Side-chain replacements in a minibinder against a Penicillium hydrolase

The starting design is an 85-residue helical minibinder, modelled with its first helix lying against a haloacid dehalogenase-like hydrolase from Penicillium. All structures and binding outcomes here are computational estimates, and none has been measured.

Target sequence: MSAVRSLATVSSSSSSPRTLLLTLDAFGTLFYPRPPIPEQYAAIAHDFGLSRTVTADTLKPAFKEVYRAQAARYPNYGRADVLRQRYGGPRQWWEEVIQGSFSRALISAQPQQTPDKTPSKEDASAHHNNNNNNTLDLPAGMVDVLLDRFAGDGGYALYDDVAPFFARMRQIKSAAAEAPFDRVLLGIISNSDDRVPAVLKALGVRVGDVRADQDLSSMELPGFEERRGGGAGEPIVPAHEQTLVRDLDLDFVITSYEAGEEKPSRKIFDVAKRQAQRLACSSSSAHTSTPASADGPDNWVCVHVGDDYAKDYLAAKDAGWESYLLPRNSGDQHSDARTIHSLLDLAENLIQAGPR

Starting design: LFFNYSKTSPRFRDAFQRLSNAFSFLLFMNGELDEDDLDELEELVNEIYDEYKDDDDLDDDEREQLEEFYEQNKDYLDDERRRRR

Predicted complex (target, then binder):
Amino acid sequence: MSAVRSLATVSSSSSSPRTLLLTLDAFGTLFYPRPPIPEQYAAIAHDFGLSRTVTADTLKPAFKEVYRAQAARYPNYGRADVLRQRYGGPRQWWEEVIQGSFSRALISAQPQQTPDKTPSKEDASAHHNNNNNNTLDLPAGMVDVLLDRFAGDGGYALYDDVAPFFARMRQIKSAAAEAPFDRVLLGIISNSDDRVPAVLKALGVRVGDVRADQDLSSMELPGFEERRGGGAGEPIVPAHEQTLVRDLDLDFVITSYEAGEEKPSRKIFDVAKRQAQRLACSSSSAHTSTPASADGPDNWVCVHVGDDYAKDYLAAKDAGWESYLLPRNSGDQHSDARTIHSLLDLAENLIQAGPR
Amino acid sequence: LFFNYSKTSPRFRDAFQRLSNAFSFLLFMNGELDEDDLDELEELVNEIYDEYKDDDDLDDDEREQLEEFYEQNKDYLDDERRRRR
């Protein structure tokens, strides 16, 4: 059974703080594209005057093939090649995916080699030809609009339980009499580029500034986000000049691009725990008759929640964490998994659950 | 992603990850699976099965896990096809 004594609320005079570290996946757990990505691509392209022969239906297979090839060519948004100064990072990565997807969809819409059909097609070739005689010459500004759409709330929606969940967790963080933990830290672990914090903020989530410590702090990785540097060679350290800890929904965000590690590797969970430990230490009083260090006795309960069985549920267990599966799709069944059906169920399990 | 094997052999971890990644990506992109998505996932299930079915190094438990993986994922995909009528 779990060795954590979260059920039997310890007196506030306990000698060591009990820390809950709860991490969540982002895509497919907290938010999802709405409408589907190929429909969004098509709609924006049509607003820019691209041929209407390019539809969500033609873009879907094109996007799949280009994305798969891009991920194989440039793993983790090209991070390794960025560090060798041979690639521009996740913005270039996605520009190439967008350009390739539309180029492939436009080529598939051209009947250049149809020798057999009767010429009954009066295709809208005039608009198509005006826009795409030259393959990758997409309308000016279209790619940037698409990139920006998926850096904010234009392309995504939160699941319905997310806002109530964060409201409940804020109560738990602030109410000592209800919490079985002396300290609660929440974070994101996401296989993603660096847009996730901006997306969450745009969707109304209060997100802290702490990121992966494996990001090259003396050299800023190129990406979508403009970073607030602490100075040359130093990571951004949360200070009390920033948002108060109690006002945050998420204390940190670990993306695979910034960390240099991906789920299901245990290494990205190690990065998250290390950053949570640094946060706990920096919030402790230095006036220390007895500093309750976050690194002292190991009273940490690490919990991960996500919708993906392999990358979230199993990976967290392999990293030595407690884990919950939150399936967002009715057909996703794993009878061996500890499953919740809502983030609200998780919140209640954490404050009521104890070793059994 | 589909049915989990308790005590899944490390031999299958990479292959399991490939299917899981494909499933997650298709759901991320569209929110649900269409017929072409189901066909793609089934092809991947078949490829994983074919990769291991003649592997002489699998022990009896691993062979059972592989057969259960195959049957459970095929059944899942068939059920999803019926739901999309």

On helix 1, binder F25 rests against target F63, K64 and Y67, and binder F28 against target F27 and I37. Binder M29 lies among target P38, K60, F63 and K64, and shares a backbone hydrogen bond with target I37. Beyond this helix, binder D34, D37 and E40 form salt bridges with a basic patch made of target K60, K64 and R68. Each step below makes replacements in the binder, starting from the best design so far.

Step 1 combines F3→H, N21→L and L26→F, and scores below the starting design. Beforehand, loop residue F3 has no steady partner, while on helix 1, N21 hydrogen-bonds to target K311 and L26 leans on target K64. The variant cannot be placed reliably, so the contacts do not show which replacement is responsible. It is set aside.

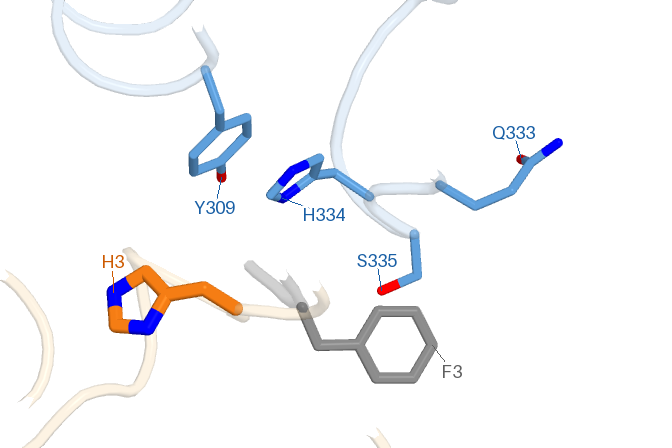
F3→H near target Y309, Q333, H334 and S335, with the old side chain gray, the new one orange and target residues blue. Only one of the repeated predictions is pictured each time, with dashes for its possible hydrogen bonds; the text follows the consensus of the predictions, so the two can differ.

Step 2, Q17→L on helix 1, is predicted to bind more tightly than the starting design. The glutamine touches target P264, whereas the leucine has no consistent contact in this model, leaving the gain unexplained by the interface. Leucine's preference for helices may contribute. L17 is carried forward.

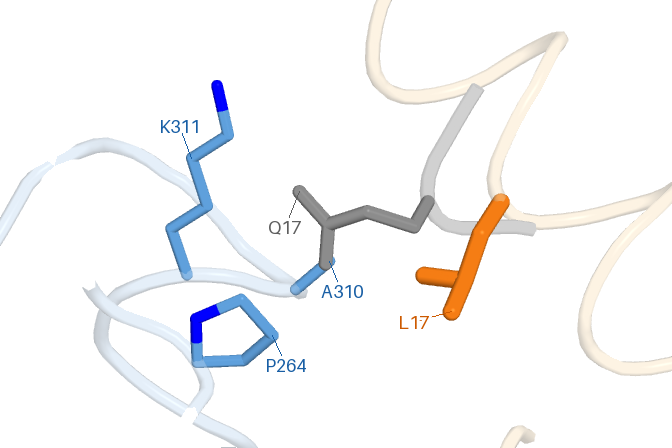
Q17→L with target P264, A310 and K311.

Step 3 pairs M29→L with E40→P and underperforms the best design so far in silico. M29 sits among target P38, K60, F63 and K64, and E40 bridges to target K64 and R68; the variant has no dependable bound position. Proline removes a charge and tends to disrupt helices, making it a plausible cause within helix 2, though it is not tested alone. Neither is kept.

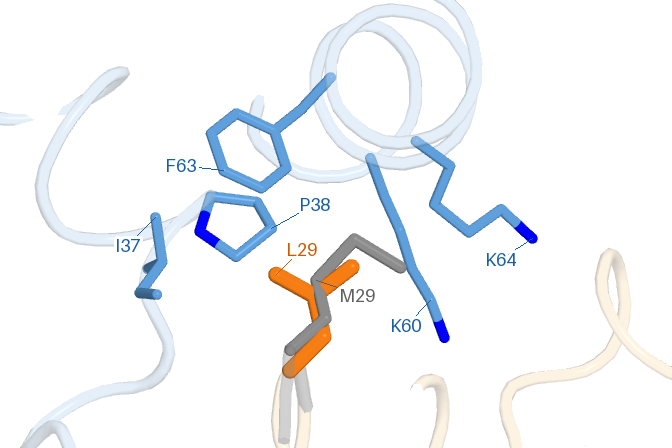
M29→L with target I37, P38, K60, F63 and K64.

Step 4, L27→Y with D37→Q, is predicted to bind far more weakly. Binder L27 on helix 1 touches target N329, and D37 on helix 2 pairs with target K60 and K64. The new contacts are too uncertain to read. Neutral glutamine cannot form those salt bridges, but the bulkier tyrosine may also matter. Both are dropped.

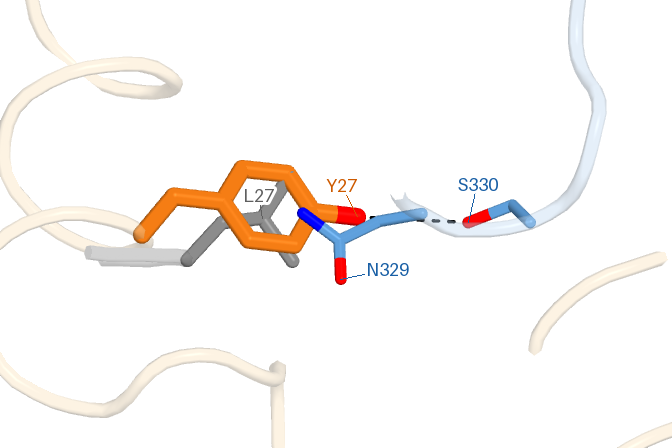
L27→Y beside target N329 and S330.

Step 5 makes F28→E and D37→I, and scores far below the best design so far. No convincing complex emerges. Glutamate brings a charge to where binder F28 meets the hydrophobic target F27 and I37, while isoleucine removes the acid facing target K60 and K64. Either mismatch could account for the loss, and neither replacement stays.

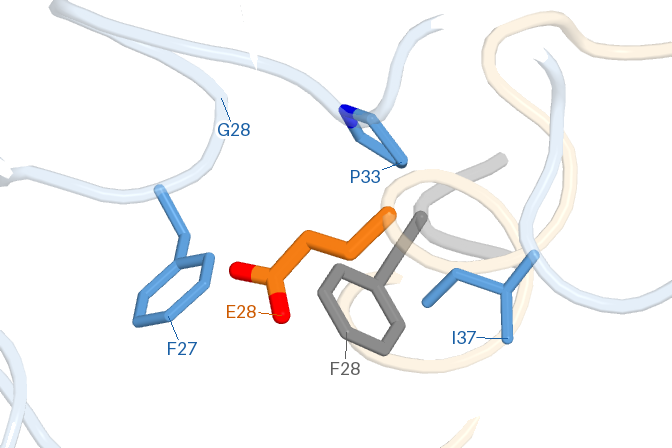
F28→E with target F27, G28, P33 and I37.

Step 6, N21→R with L26→F, is predicted to bind far more tightly. N21 by now only grazes target K311, whereas the longer, positive arginine forms a salt bridge with target E262. F26 lies against target K64, as the leucine does. Elsewhere, binder F28 gains contact with target Y156 and binder E40 settles against target K64, while binder S24 loses its hydrogen bond to target D308. Since F26 also appears in step 1, the new salt bridge is a tempting explanation, but neither replacement is isolated. Both are carried forward.

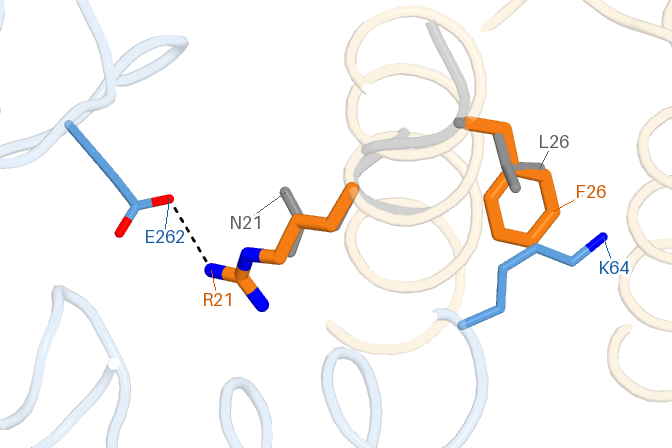
N21→R and L26→F with target K64 and E262, the old binder overlaid on the new pose.

Step 7 combines F23→A, L27→Y and D79→R, and underperforms by a wide margin in silico. Alanine gives up the faint contact of binder F23 with target D308. Binder Y27 rests on target N329 and hydrogen-bonds to it, where leucine only brushes target D307 and N329. Position 79 on helix 3 has no steady partner either way, and binder F3 loses contact with target A310. An added hydrogen bond thus does not guarantee a better prediction. The variant is discarded.

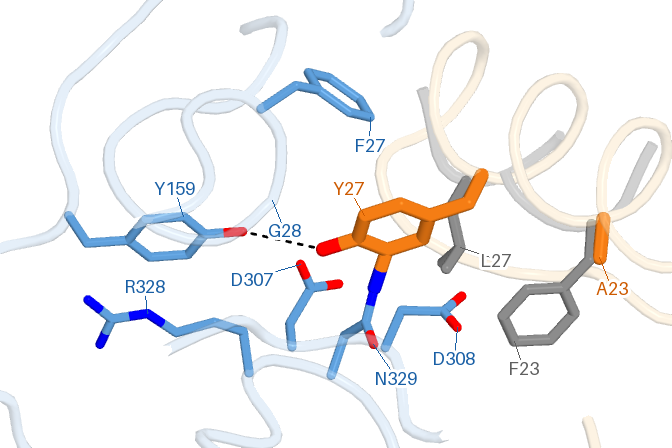
L27→Y and F23→A with target residues including D307, D308, R328 and N329.

Step 8 makes S6→P, L27→F and E40→L, and scores far below the best design so far. Loop residue S6 hydrogen-bonds to target D318, L27 lightly touches target D307 and N329, and E40 forms a salt bridge with target K64. The variant's placement is unresolved. Losing the hydroxyl, losing the acid or enlarging position 27 could each be costly. None is retained.

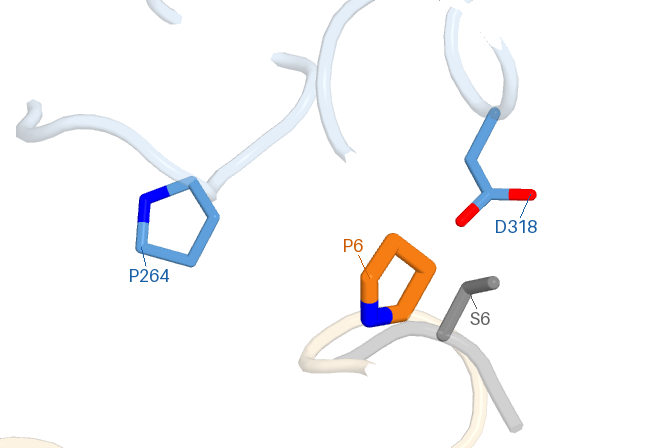
S6→P with target P264 and D318.

Step 9, F2→A with D79→R, is predicted to bind far more weakly. Loop residue F2 lies against target H334, whereas alanine just grazes target Q333; position 79 still has no steady contact. The binder shifts: its Y5 trades target P264 for Y309 and L314, its N4 meets target D336, its F3 leaves target A310, and its S6 loses the hydrogen bond to target D318. The F2 ring may help position this loop, though R79 cannot be excluded as a cause. Both are dropped.

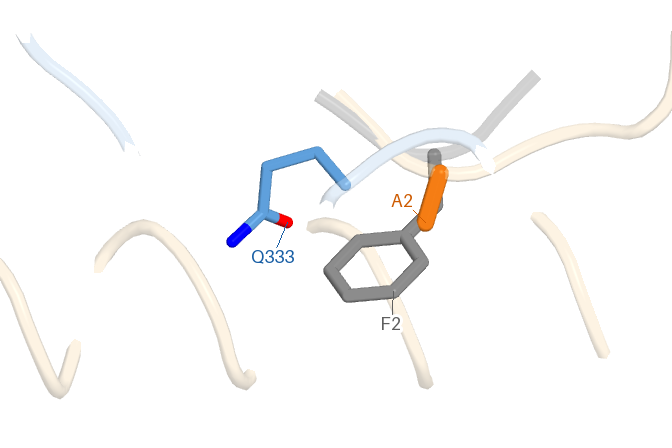
F2→A near target Q333, with the old binder overlaid on the new pose.

Step 10 combines A22→V, F28→Y and E40→D, and outperforms the best design so far in silico. On helix 1, valine reaches target R68, where alanine has no steady contact. Y28 keeps the ring's contacts with target F27, I37 and Y156, adds target P33, and hydrogen-bonds to Y156. D40 preserves the salt bridge to target K64. Added packing and a partnered hydroxyl may both help, and all three are carried forward.

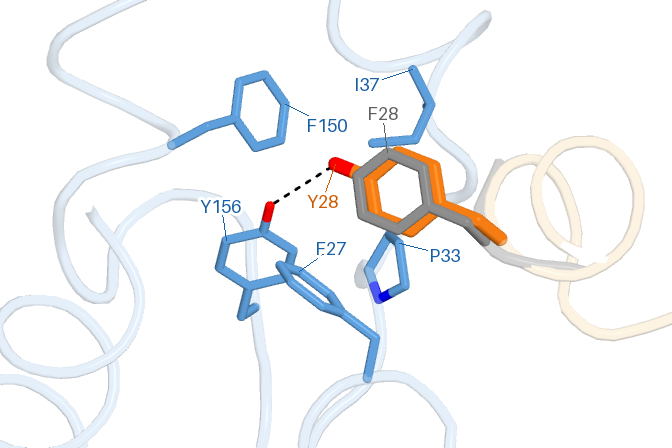
F28→Y with target F27, P33, I37, F150 and Y156.

Step 11, S6→I with Y28→F, scores far below the best design so far. Isoleucine still touches target D318, and phenylalanine still meets target F27, P33, I37 and Y156, but the hydrogen bonds to D318 and Y156 disappear. A new one from binder R83 to the backbone of target G331 does not compensate. With the packing largely intact, one or both hydroxyls probably matter. S6 and Y28 stay.

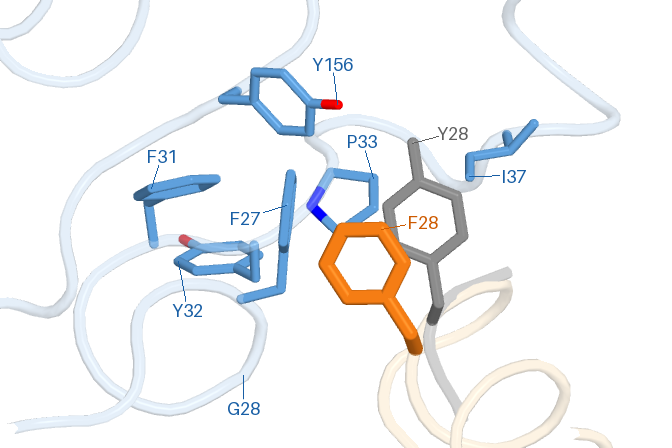
Y28→F with target residues including F27, P33, I37 and Y156.

Step 12 pairs L1→M with R18→L and is predicted to bind more tightly. Position 1 remains peripheral, with methionine only skimming target A310. On helix 1, R18 scarcely reaches target A72, whereas leucine settles against target A71 and A72. A nonpolar side chain plausibly suits these alanines, although the two replacements are not separated. Binder F3 and S6 lose packing against target A310 and D318, respectively. M1 and L18 are carried forward.

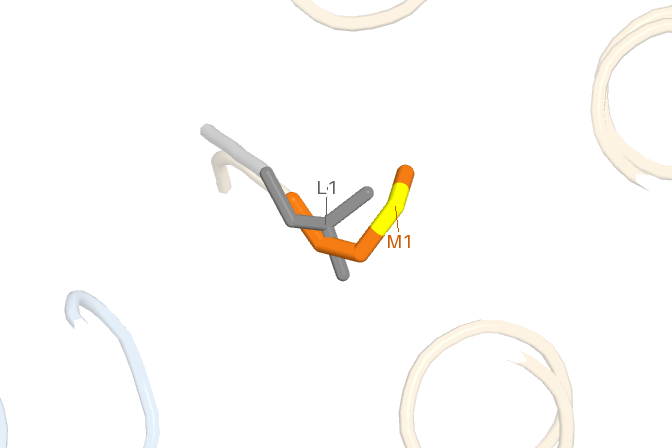
L1→M, with no target residue near enough to be drawn.

Step 13, Y76→D with D79→R on helix 3, scores about level with the best design so far. Aspartate loses the tyrosine's contact with target Q333, which position 79 only brushes in either form, and binder R21 gains contact with target P75. This edge of the interface seems tolerant, unless opposing effects cancel. Neither is adopted.

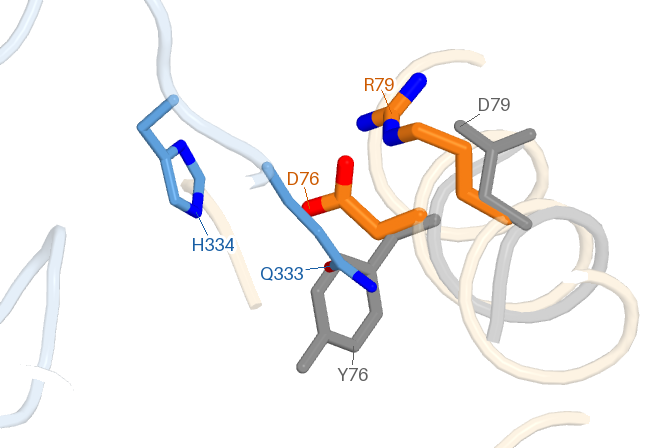
Y76→D and D79→R with target Q333 and H334.

Step 14, T8→V with M29→L, is predicted to bind about as tightly as the best design so far. Loop position 8 has no steady partner before or after. Leucine keeps the backbone hydrogen bond to target I37 and the packing against target I37, P38 and F63, but loses target K60 and K64. Binder L17 gains contact with target E262, and binder E80 comes near the like-charged target D332. Leucine's apparent tolerance here points toward proline as the problem in step 3. The design stays unchanged.

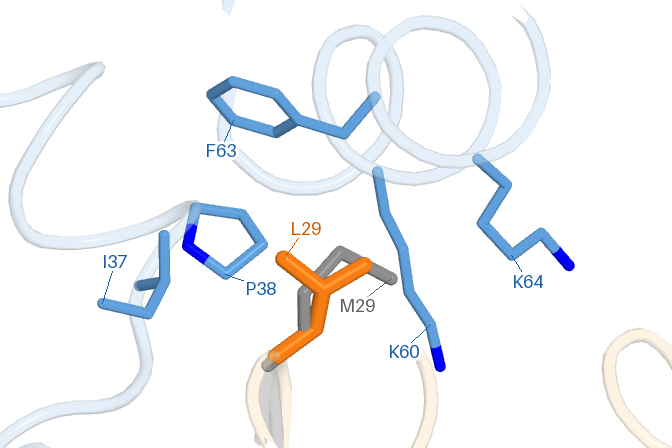
M29→L among target I37, P38, K60, F63 and K64.

Step 15 makes F3→T and D36→Y, and underperforms heavily in silico. Binder F3 rests on target P264, while D36 on helix 2 has only a glancing contact with target K64. The variant yields no trustworthy arrangement. Losing a ring against proline, or a negative charge near the basic patch, could explain the result. Both are dropped.

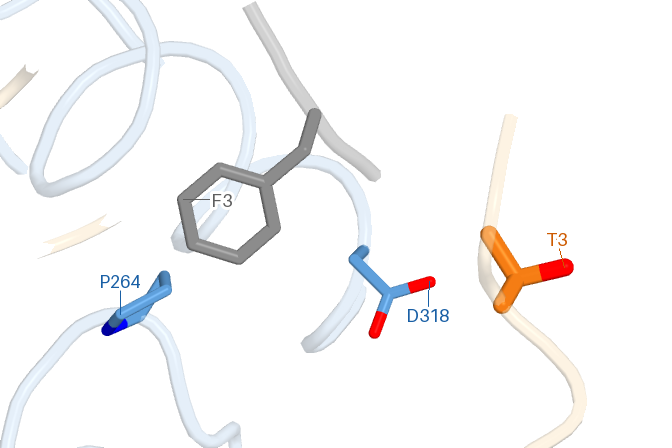
F3→T with target P264 and D318, the variant overlaid on the earlier design's pose.

The best design overall comes from step 12 and carries L1→M, Q17→L, R18→L, N21→R, A22→V, L26→F, F28→Y and E40→D. It is predicted to bind far more tightly than the start, with a confidently modelled interface.

Final design: MFFNYSKTSPRFRDAFLLLSRVFSFFLYMNGELDEDDLDDLEELVNEIYDEYKDDDDLDDDEREQLEEFYEQNKDYLDDERRRRR

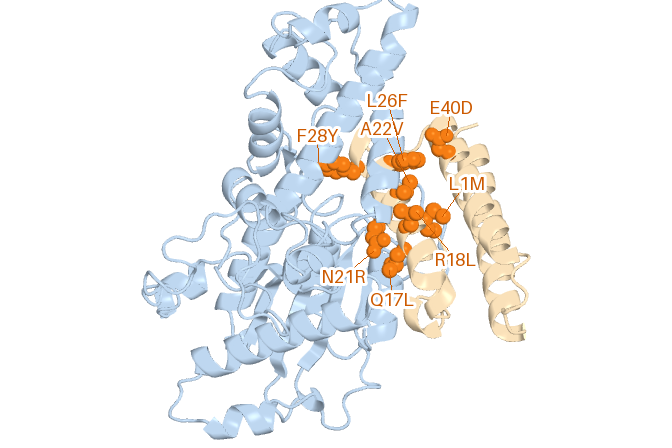
The final complex, with the target pale blue, the binder pale orange and side chains that differ from the start as orange spheres.

The predictions favor a largely hydrophobic face on helix 1: L17 against target P264, L18 against target A71 and A72, V22 against target R68, F25 against target F63, Y67 and W94, and F26 against target K64. Position 28 suits a tyrosine that packs and also hydrogen-bonds to target Y156, while position 29 appears to accept methionine or leucine. Around this face, the favored design places arginine at 21 for target E262, and acids at 34, 37, 40 and 47 for target K60, K64 and R68. Its opening loop keeps aromatic rings at 2, 3 and 5, and a serine at 6 for target D318.

The changes to avoid are inferred from combined replacements. The predictions disfavor variants that strip the loop's rings at 2 or 3, remove the hydroxyls at 6 and 28, neutralize the acids facing the basic patch, or introduce an aromatic ring at 27, a negative charge at 28 or a proline in helix 2.